# Fitting an antibody Fv to a mixed greasy and charged site on a DUF1064 protein

This site posed two chemical problems at once. A largely hydrophobic helix face needed covering, while next to it a basic loop ran into a strand bearing acidic and aromatic side chains. A binder had to bury the nonpolar surface without stranding the charges. The target was a DUF1064 domain-containing protein from a Candidatus Aminicenantes bacterium.

Target sequence: MIQAGGMQNDPHTADTYEVIMKPIPITNDMNKTEAAFATLLEFCRGANEIIAWEFEPIKLRLAKKTFYTPDFLVVESERFIFYEVKGFWRDDARVKIKVAAETYPYFKFIAVQLKRKEWVYEEIKHG

Starting Fv: VH: QVQLQQSGAELARPGASVKLSCKASGYTFTNDFMSWVKQRTGQGLEWIGENDLDNGQTYHNEKFRGKATLTADKSSSTAYVQLSSLTSEDSAVYFCARFDLLILLRYWGQGTLVTVSA VL: DVLMTQTPLSLPVSLGDQASISCRSSQSHRGNLNFTLLEWYLQKPGQSPKLLIYKVSFRFSGVPDRFSGSGSGTDFTLKISRVEAEDLGVYYCFQTSYDSDTFGGGTKLEIK

Here is the predicted structure of the unmutated complex.
């Protein structure tokens, strides 16, 4: 892992870095939009904005024999964030992420959508 | 190695149309955009618009709506801009620039000079 | 549409000087996981623009470390710590958003 240095005074205006990663490949397990988000997450990891990320790392139990697998887990210094990449909402996916947010209030759940070239984020909050 | 090879210079009369091409080689992703950029002699860069090469959707700078028509041929990895109803204001160098969404890098062609003269 | 205002329009320097070029966006950009797609280019006469900095602060491969980019929100800066002859030309900032791409007006870096 190459550590990209950060500015001590402003983490978002950190020293300029040479961080170029190979694209995350499109596979049977990951569609084009998910691969684009994974590639963005890998840039963030290389720039030390996040610690780690994984695609579909774990099933979250919502009830007996009912599970939800978030698209991504992102590890930050003091929390875990689960991301769901919205290409097309299925009815059960929207319900499951909302139930997951209620069931696991210590985790943060964010739906993310690619609009042209920009990612738009929606936090799924518990009630 | 991603390369963008643009078509050769064009000399056209006012009122005519020209169609410029930009061929991508070296590596092709379906999740890419091809942008077109105008630069008149001694002037700055103007974004004309772009074609989403995956789904064919186009986006335009409003200034160029109706002037520039963006198309692409996936099988030949070639993008096109057609400039219609040419005037002297259309005399410029036109660049294509491919944005690879997966690696977030932009690659430029060498430019095509269009000269519109009576 | 996003408007990018670039200052100064012309920046006369002596070789070895530090140079600083500013770019201001009419719309705020977030720097969280939604990296700001803000780039800096150098264009020399008769050439296509050459990428220097992408995503605000990342140097493209082969770009000397005397070039640095910074900024967030609406304000972005390109700095050159010691100007060399090959650095002369016109610099452009460039933003990508969900509905448009926009160039700044350009800054000509030239010998005083």
């Amino acid at each position: 892992m190459i550590q990209a240095g950060g500015m001590q005074n402003d983490p978002h205006t950190a020293d300029t870095y040479e961080v170029i990663m190979k694209p995350i490949p499109i596979t049977n397990d990951m569609n084009k939009t998910e691969a684009a988000f994974a590639t963005l997450l890998e840039f963030c990891r290389g720039a030390n904005e996040i610690i780690a990320w994984e695609f579909e790392p774990i099933k979250l139990r919502l009830a007996k024999k009912t599970f939800y697998t978030p698209d991504f887990l992102v590890v930050e210094s003091e929390r875990f964030i689960f991301y769901e990449v919205k290409g097309f909402w299925r009815d059960d996916a929207r319900v499951k992420i909302k139930v997951a947010a209620e069931t696991y209030p210590y985790f943060k759940f964010i739906a993310v959508q690619l609009k042209r070239k920009e990612w738009v984020y929606e936090e799924i909050k518990h009630g | 190695q991603v390369q963008l090879q643009q078509s050769g210079a064009e000399l056209a009369r006012p009122g005519a149309s020209v169609k410029l091409s930009c061929k991508a080689s070296g590596y092709t992703f379906t999740n890419d955009f091809m942008s077109w950029v105008k630069q008149r002699t001694g002037q700055g860069l103007e974004w004309i618009g772009e074609n989403d090469l995956d789904n064919g959707q186009t986006y335009h700078n409003e200034k160029f709506r109706g002037k520039a028509t963006l198309t692409a041929d996936k099988s030949s990895s070639t993008a096109y801009v057609q400039l219609s109803s040419l005037t002297s204001e259309d005399s410029a160098v036109y660049f294509c620039a491919r944005f690879d969404l997966l690696i977030l890098l932009r690659y430029w062609g060498q430019g095509t000079l269009v000269t519109v003269s009576a | 549409d996003v408007l990018m205002t670039q200052t100064p329009l012309s920046l006369p320097v002596s070789l070895g000087d530090q140079a600083s070029i500013s770019c201001r966006s009419s719309q705020s950009h977030r720097g969280n996981l939604n990296f700001t797609l803000l780039e800096w280019y150098l264009q020399k006469p008769g050439q296509s623009p050459k990428l220097l900095i992408y995503k605000v602060s990342f140097r493209f491969s082969g770009v000397p470390d005397r070039f640095s980019g910074s900024g967030s929100g609406t304000d972005f800066t390109l700095k050159i710590s010691r100007v060399e002859a090959e650095d002369l030309g016109v610099y452009y900032c460039f933003q990508t958003s969900y509905d448009s791409d926009t160039f700044g007006g350009g800054t000509k870096l030239e010998i005083k």

All structures and binding outcomes here came from computation, not experiment. H: and L: mark the antibody's heavy and light chains, each numbered sequentially, and unprefixed residues belong to the target. Each trial was compared with the parent sequence, meaning the best design up to that point. Mutations came in pairs, so individual effects could only be inferred.

## Trial 1: L:F35Y and L:F58M

L:F35 in CDR-L1 lay against the helix residues L40, F43 and C44, while L:F58 in CDR-L2 touched Y17, V19 and A47. Predicted binding was weaker, so the parent sequence stayed. In a shifted pose, the tyrosine met L40 and W119, and the methionine only F43. An added hydroxyl may have suited the greasy helix poorly.

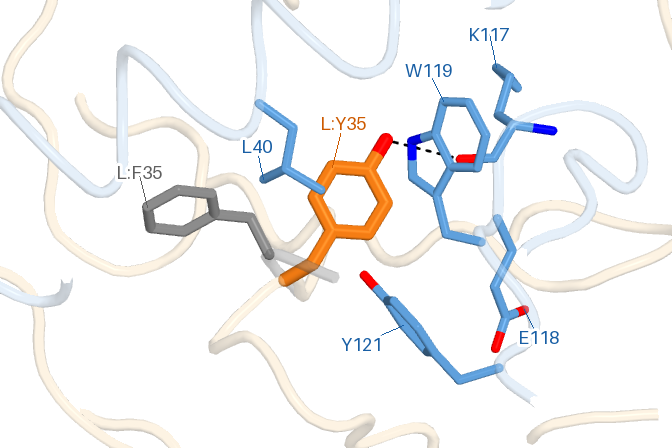
L:F35Y near L40, K117, E118, W119 and Y121, with the old binder overlaid on the new pose (old side chain gray, new orange, target residues blue). Dashes in these pictures mark polar contacts in a single prediction; the discussion ignores those that don't recur across predictions.

## Trial 2: L:S57N and L:S97E

Both serines hydrogen-bonded through their backbones, L:S57 in CDR-L2 to Y17 and L:S97 in CDR-L3 to R116. The pair was dropped after predicted binding came out far weaker. No reliable pose emerged to explain why, though larger side chains might have crowded these close approaches.

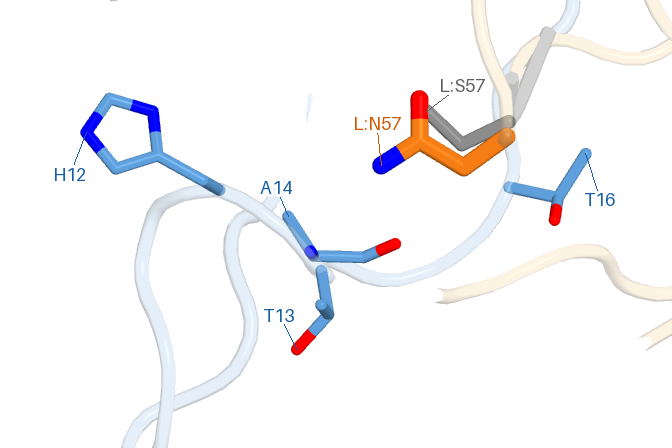
L:S57N near H12, T13, A14 and T16, with the variant overlaid on the earlier pose.

## Trial 3: L:N34Q and L:T96I

L:N34 in CDR-L1 hydrogen-bonded to E118, Y121 and the W119 backbone, and L:T96 in CDR-L3 rested on K117. Predicted binding grew stronger, making this the parent sequence. The glutamine kept only the W119 hydrogen bond but also packed against that residue, while the isoleucine stayed on K117. As the pose moved, L:F35 reached T39. Glutamine's extra length may have fitted the strand better.

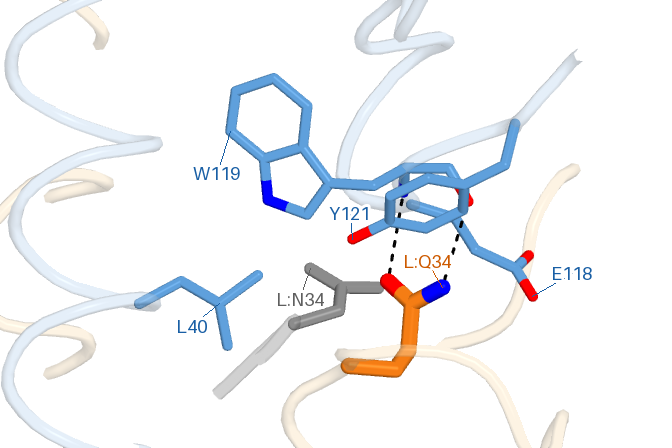
L:N34Q with L40, E118, W119 and Y121.

## Trial 4: L:N32R and L:I96S

L:N32 in CDR-L1 leaned on Y121, and the newly installed L:I96 on K117. The result was stronger predicted binding, and both mutations were carried forward. The arginine formed a salt bridge with E76, despite nearby R79, and the serine only grazed R116 and K117. L:L33 regained Y83 and Y121, and L:L37 regained K117, contacts lost in trial 3. The charge pair and restored packing plausibly outweighed losing the isoleucine.

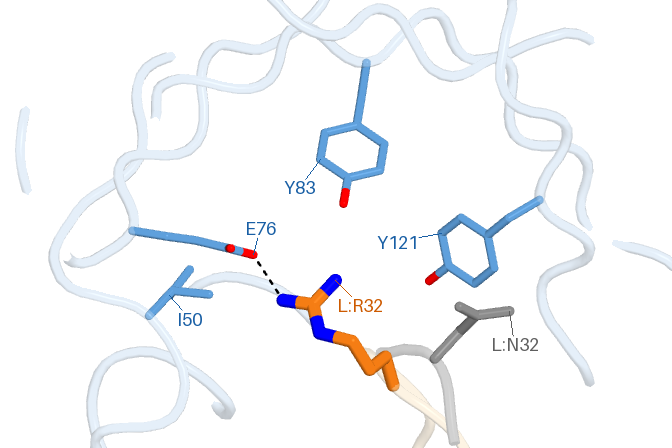
L:N32R with I50, E76, Y83 and Y121.

## Trial 5: L:F35E and L:D101K

L:F35 covered T39, L40 and F43, and L:D101 in CDR-L3 formed salt bridges with R116 and K117. Predicted binding became much weaker, and neither mutation was kept. The complex could not be modelled with confidence. A carboxylate on a hydrophobic face and a lysine facing two cations were both likely liabilities.

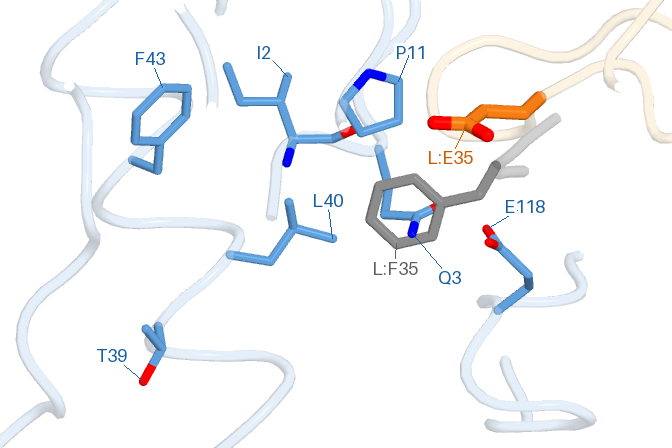
L:F35E with I2, Q3, P11, T39, L40, F43 and E118.

## Trial 6: H:Y59E and L:Y98N

H:Y59 in CDR-H2 packed against R116. L:Y98 in CDR-L3 touched K115 and E118, with a backbone hydrogen bond to R116. Far weaker predicted binding left the parent sequence in place. With no dependable pose the cause was uncertain, but an acid may have been a poor substitute for a ring beside the arginine.

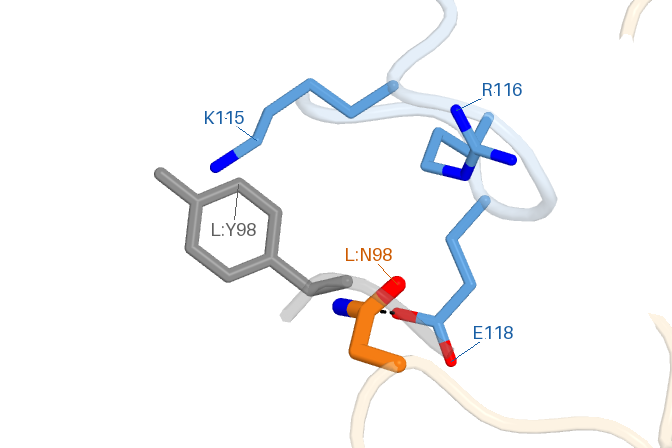
L:Y98N with K115, R116 and E118.

## Trial 7: H:F33D and L:Y98D

H:F33 in CDR-H1 lay against R116 and K117, while L:Y98 bordered the same loop. This variant was predicted to bind more weakly and was set aside. H:D33 made no lasting contact. L:D98 hydrogen-bonded to the backbone from R116 to E118, but sat near the negative charge of E118. The extra hydrogen bonds apparently could not repay that repulsion or the lost aromatic packing.

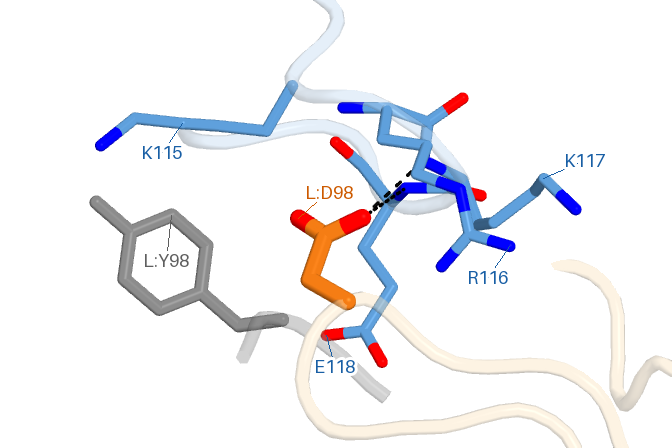
L:Y98D with K115, R116, K117 and E118.

## Trial 8: H:L102I and L:D101S

H:L102 in CDR-H3 touched I26 and A35, and L:D101 still paired with R116 and K117. Predicted binding weakened, so the parent sequence was retained. The isoleucine lost steady contact and the serine merely brushed K117. A new salt bridge between L:R30 and E49 seemingly did not make up for the two removed.

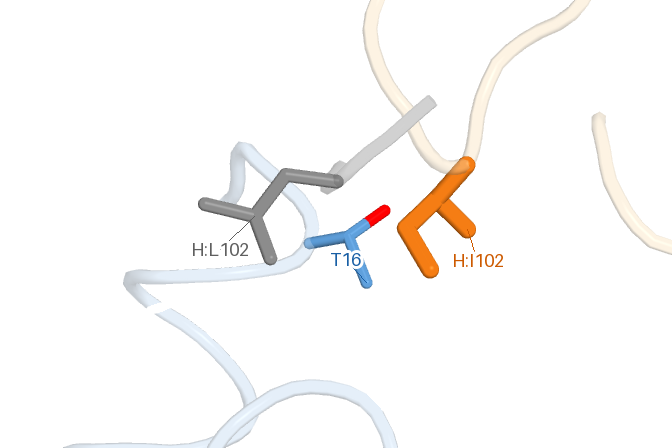
H:L102I and T16, with the old binder overlaid on the new pose.

## Trial 9: H:E50D and L:K55F

H:E50 in CDR-H2 formed salt bridges with R116 and K117, whereas L:K55 in CDR-L2 scarcely reached M21 and F43. Weaker predicted binding ruled the pair out. The aspartate kept both bridges and the phenylalanine found I20, so the contacts offered no clear explanation, although the pose did move.

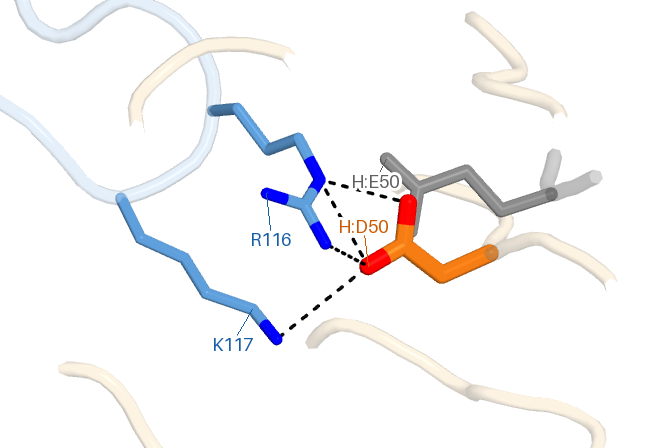
H:E50D with R116 and K117.

## Trial 10: L:Y98I and L:D99S

L:Y98 packed on K115 and E118, and its neighbor L:D99 only skimmed R116. Predicted binding was essentially unchanged, as was the parent sequence. The isoleucine kept that packing, with its backbone now bonding to E118 instead of R116, and the serine remained peripheral. A ring seemed dispensable at L:98.

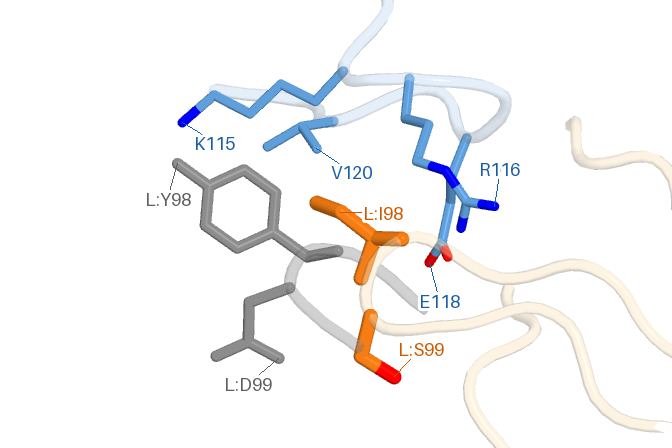
L:Y98I and L:D99S with K115, R116, E118 and V120.

## Trial 11: H:L101A and L:L33A

H:L101 in CDR-H3 touched L114. L:L33 in CDR-L1 nestled among C44, Y83 and Y121, its backbone bonded to Y121. Predicted binding was far weaker, and the variant was discarded. It yielded no trustworthy pose, perhaps because alanine left hydrophobic space unfilled at one or both positions.

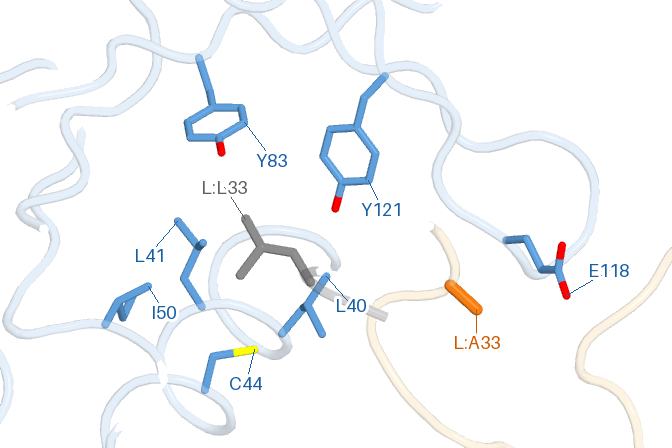
L:L33A near L40, L41, C44, I50, Y83, E118 and Y121, with the variant overlaid on the earlier pose.

## Trial 12: H:L105D and L:G31K

Neither H:L105 in CDR-H3 nor L:G31 in CDR-L1 had a steady target contact. With stronger predicted binding, this variant became the parent sequence. The lysine formed a salt bridge with E118, while the aspartate stayed out of contact. The pose adjusted, adding backbone hydrogen bonds from L:L33 to E49 and L:D99 to R116, while L:S97 lost its bond to R116. The new bridge was the most direct explanation, though an indirect effect of H:D105 remained possible.

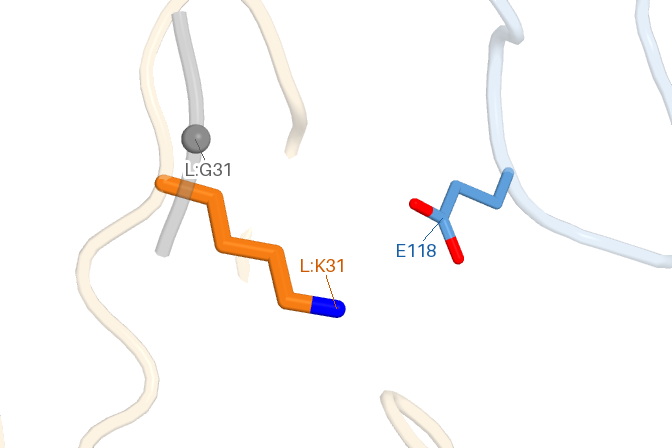
L:G31K with E118.

## Trial 13: H:N31D and L:Y98K

H:N31 in CDR-H1 lightly touched K32, and L:Y98 now only grazed R116. Predicted binding held about level, so neither mutation was adopted. The aspartate formed a salt bridge with K32, and the lysine's backbone bonded to R116 as L:D99 lost its equivalent bond. An exposed charge pair may have gained little over solvation by water.

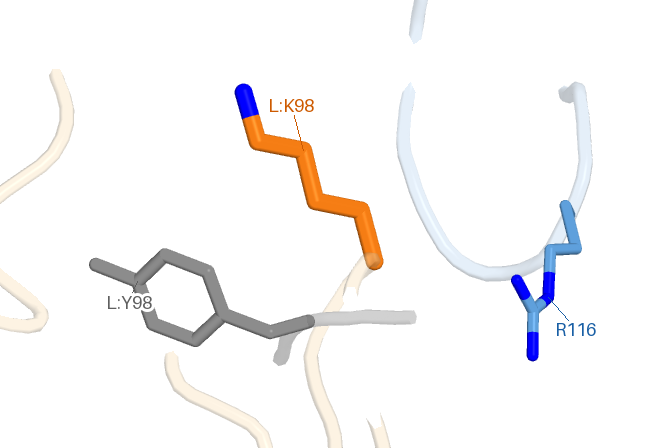
L:Y98K with R116.

## Trial 14: H:Y59N and L:L33V

H:Y59 rested on R116, while L:L33 packed against C44, E49 and Y121 and made backbone bonds to the latter two. Much weaker predicted binding meant the parent sequence stood. The asparagine hardly reached R116. The valine kept Y121 and touched L40, but lost C44 and E49. Both replacements were probably too small to preserve the packing.

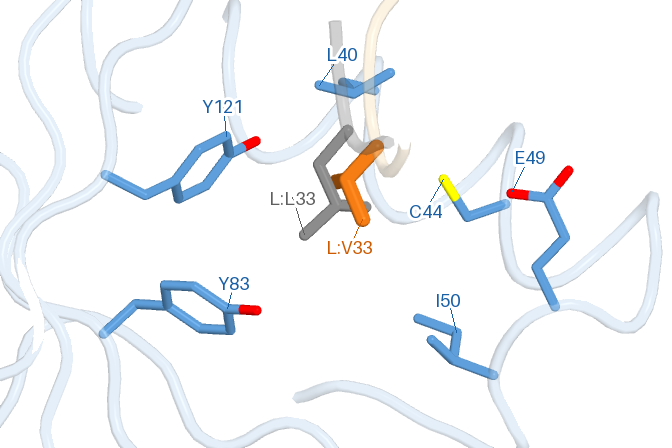
L:L33V with L40, C44, E49, I50, Y83 and Y121.

## The resulting design

The best design came from trial 12 and carried L:G31K, L:N32R, L:N34Q, L:T96S and H:L105D. Its predicted binding was far stronger than the starting Fv's, with a confidently modelled interface.

Final Fv: VH: QVQLQQSGAELARPGASVKLSCKASGYTFTNDFMSWVKQRTGQGLEWIGENDLDNGQTYHNEKFRGKATLTADKSSSTAYVQLSSLTSEDSAVYFCARFDLLILDRYWGQGTLVTVSA VL: DVLMTQTPLSLPVSLGDQASISCRSSQSHRKRLQFTLLEWYLQKPGQSPKLLIYKVSFRFSGVPDRFSGSGSGTDFTLKISRVEAEDLGVYYCFQSSYDSDTFGGGTKLEIK

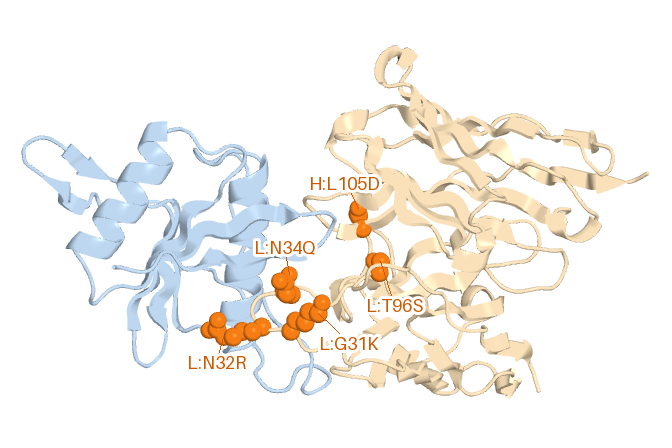
The whole final complex, with the target pale blue, the binder pale orange and side chains differing from the start as orange spheres.

## What this target wanted from a binder

The predictions favored a CDR-L1 with a hydrophobic center and cationic edge: leucine at L:33 against C44 and Y121, phenylalanine at L:35 on L40 and F43, glutamine at L:34 along W119, and long basic side chains at L:31 and L:32 reaching E118 and E76. Around R116 and K117, they favored acids at H:50 and L:101 alongside aromatic rings at H:33 and H:59. L:98 tolerated isoleucine or lysine.

Within the limits of paired mutations, the predictions argued against shrinking L:L33, making L:F35 more polar, removing or reversing the charge of L:D101, and trading the rings beside R116 for acids or small polar residues.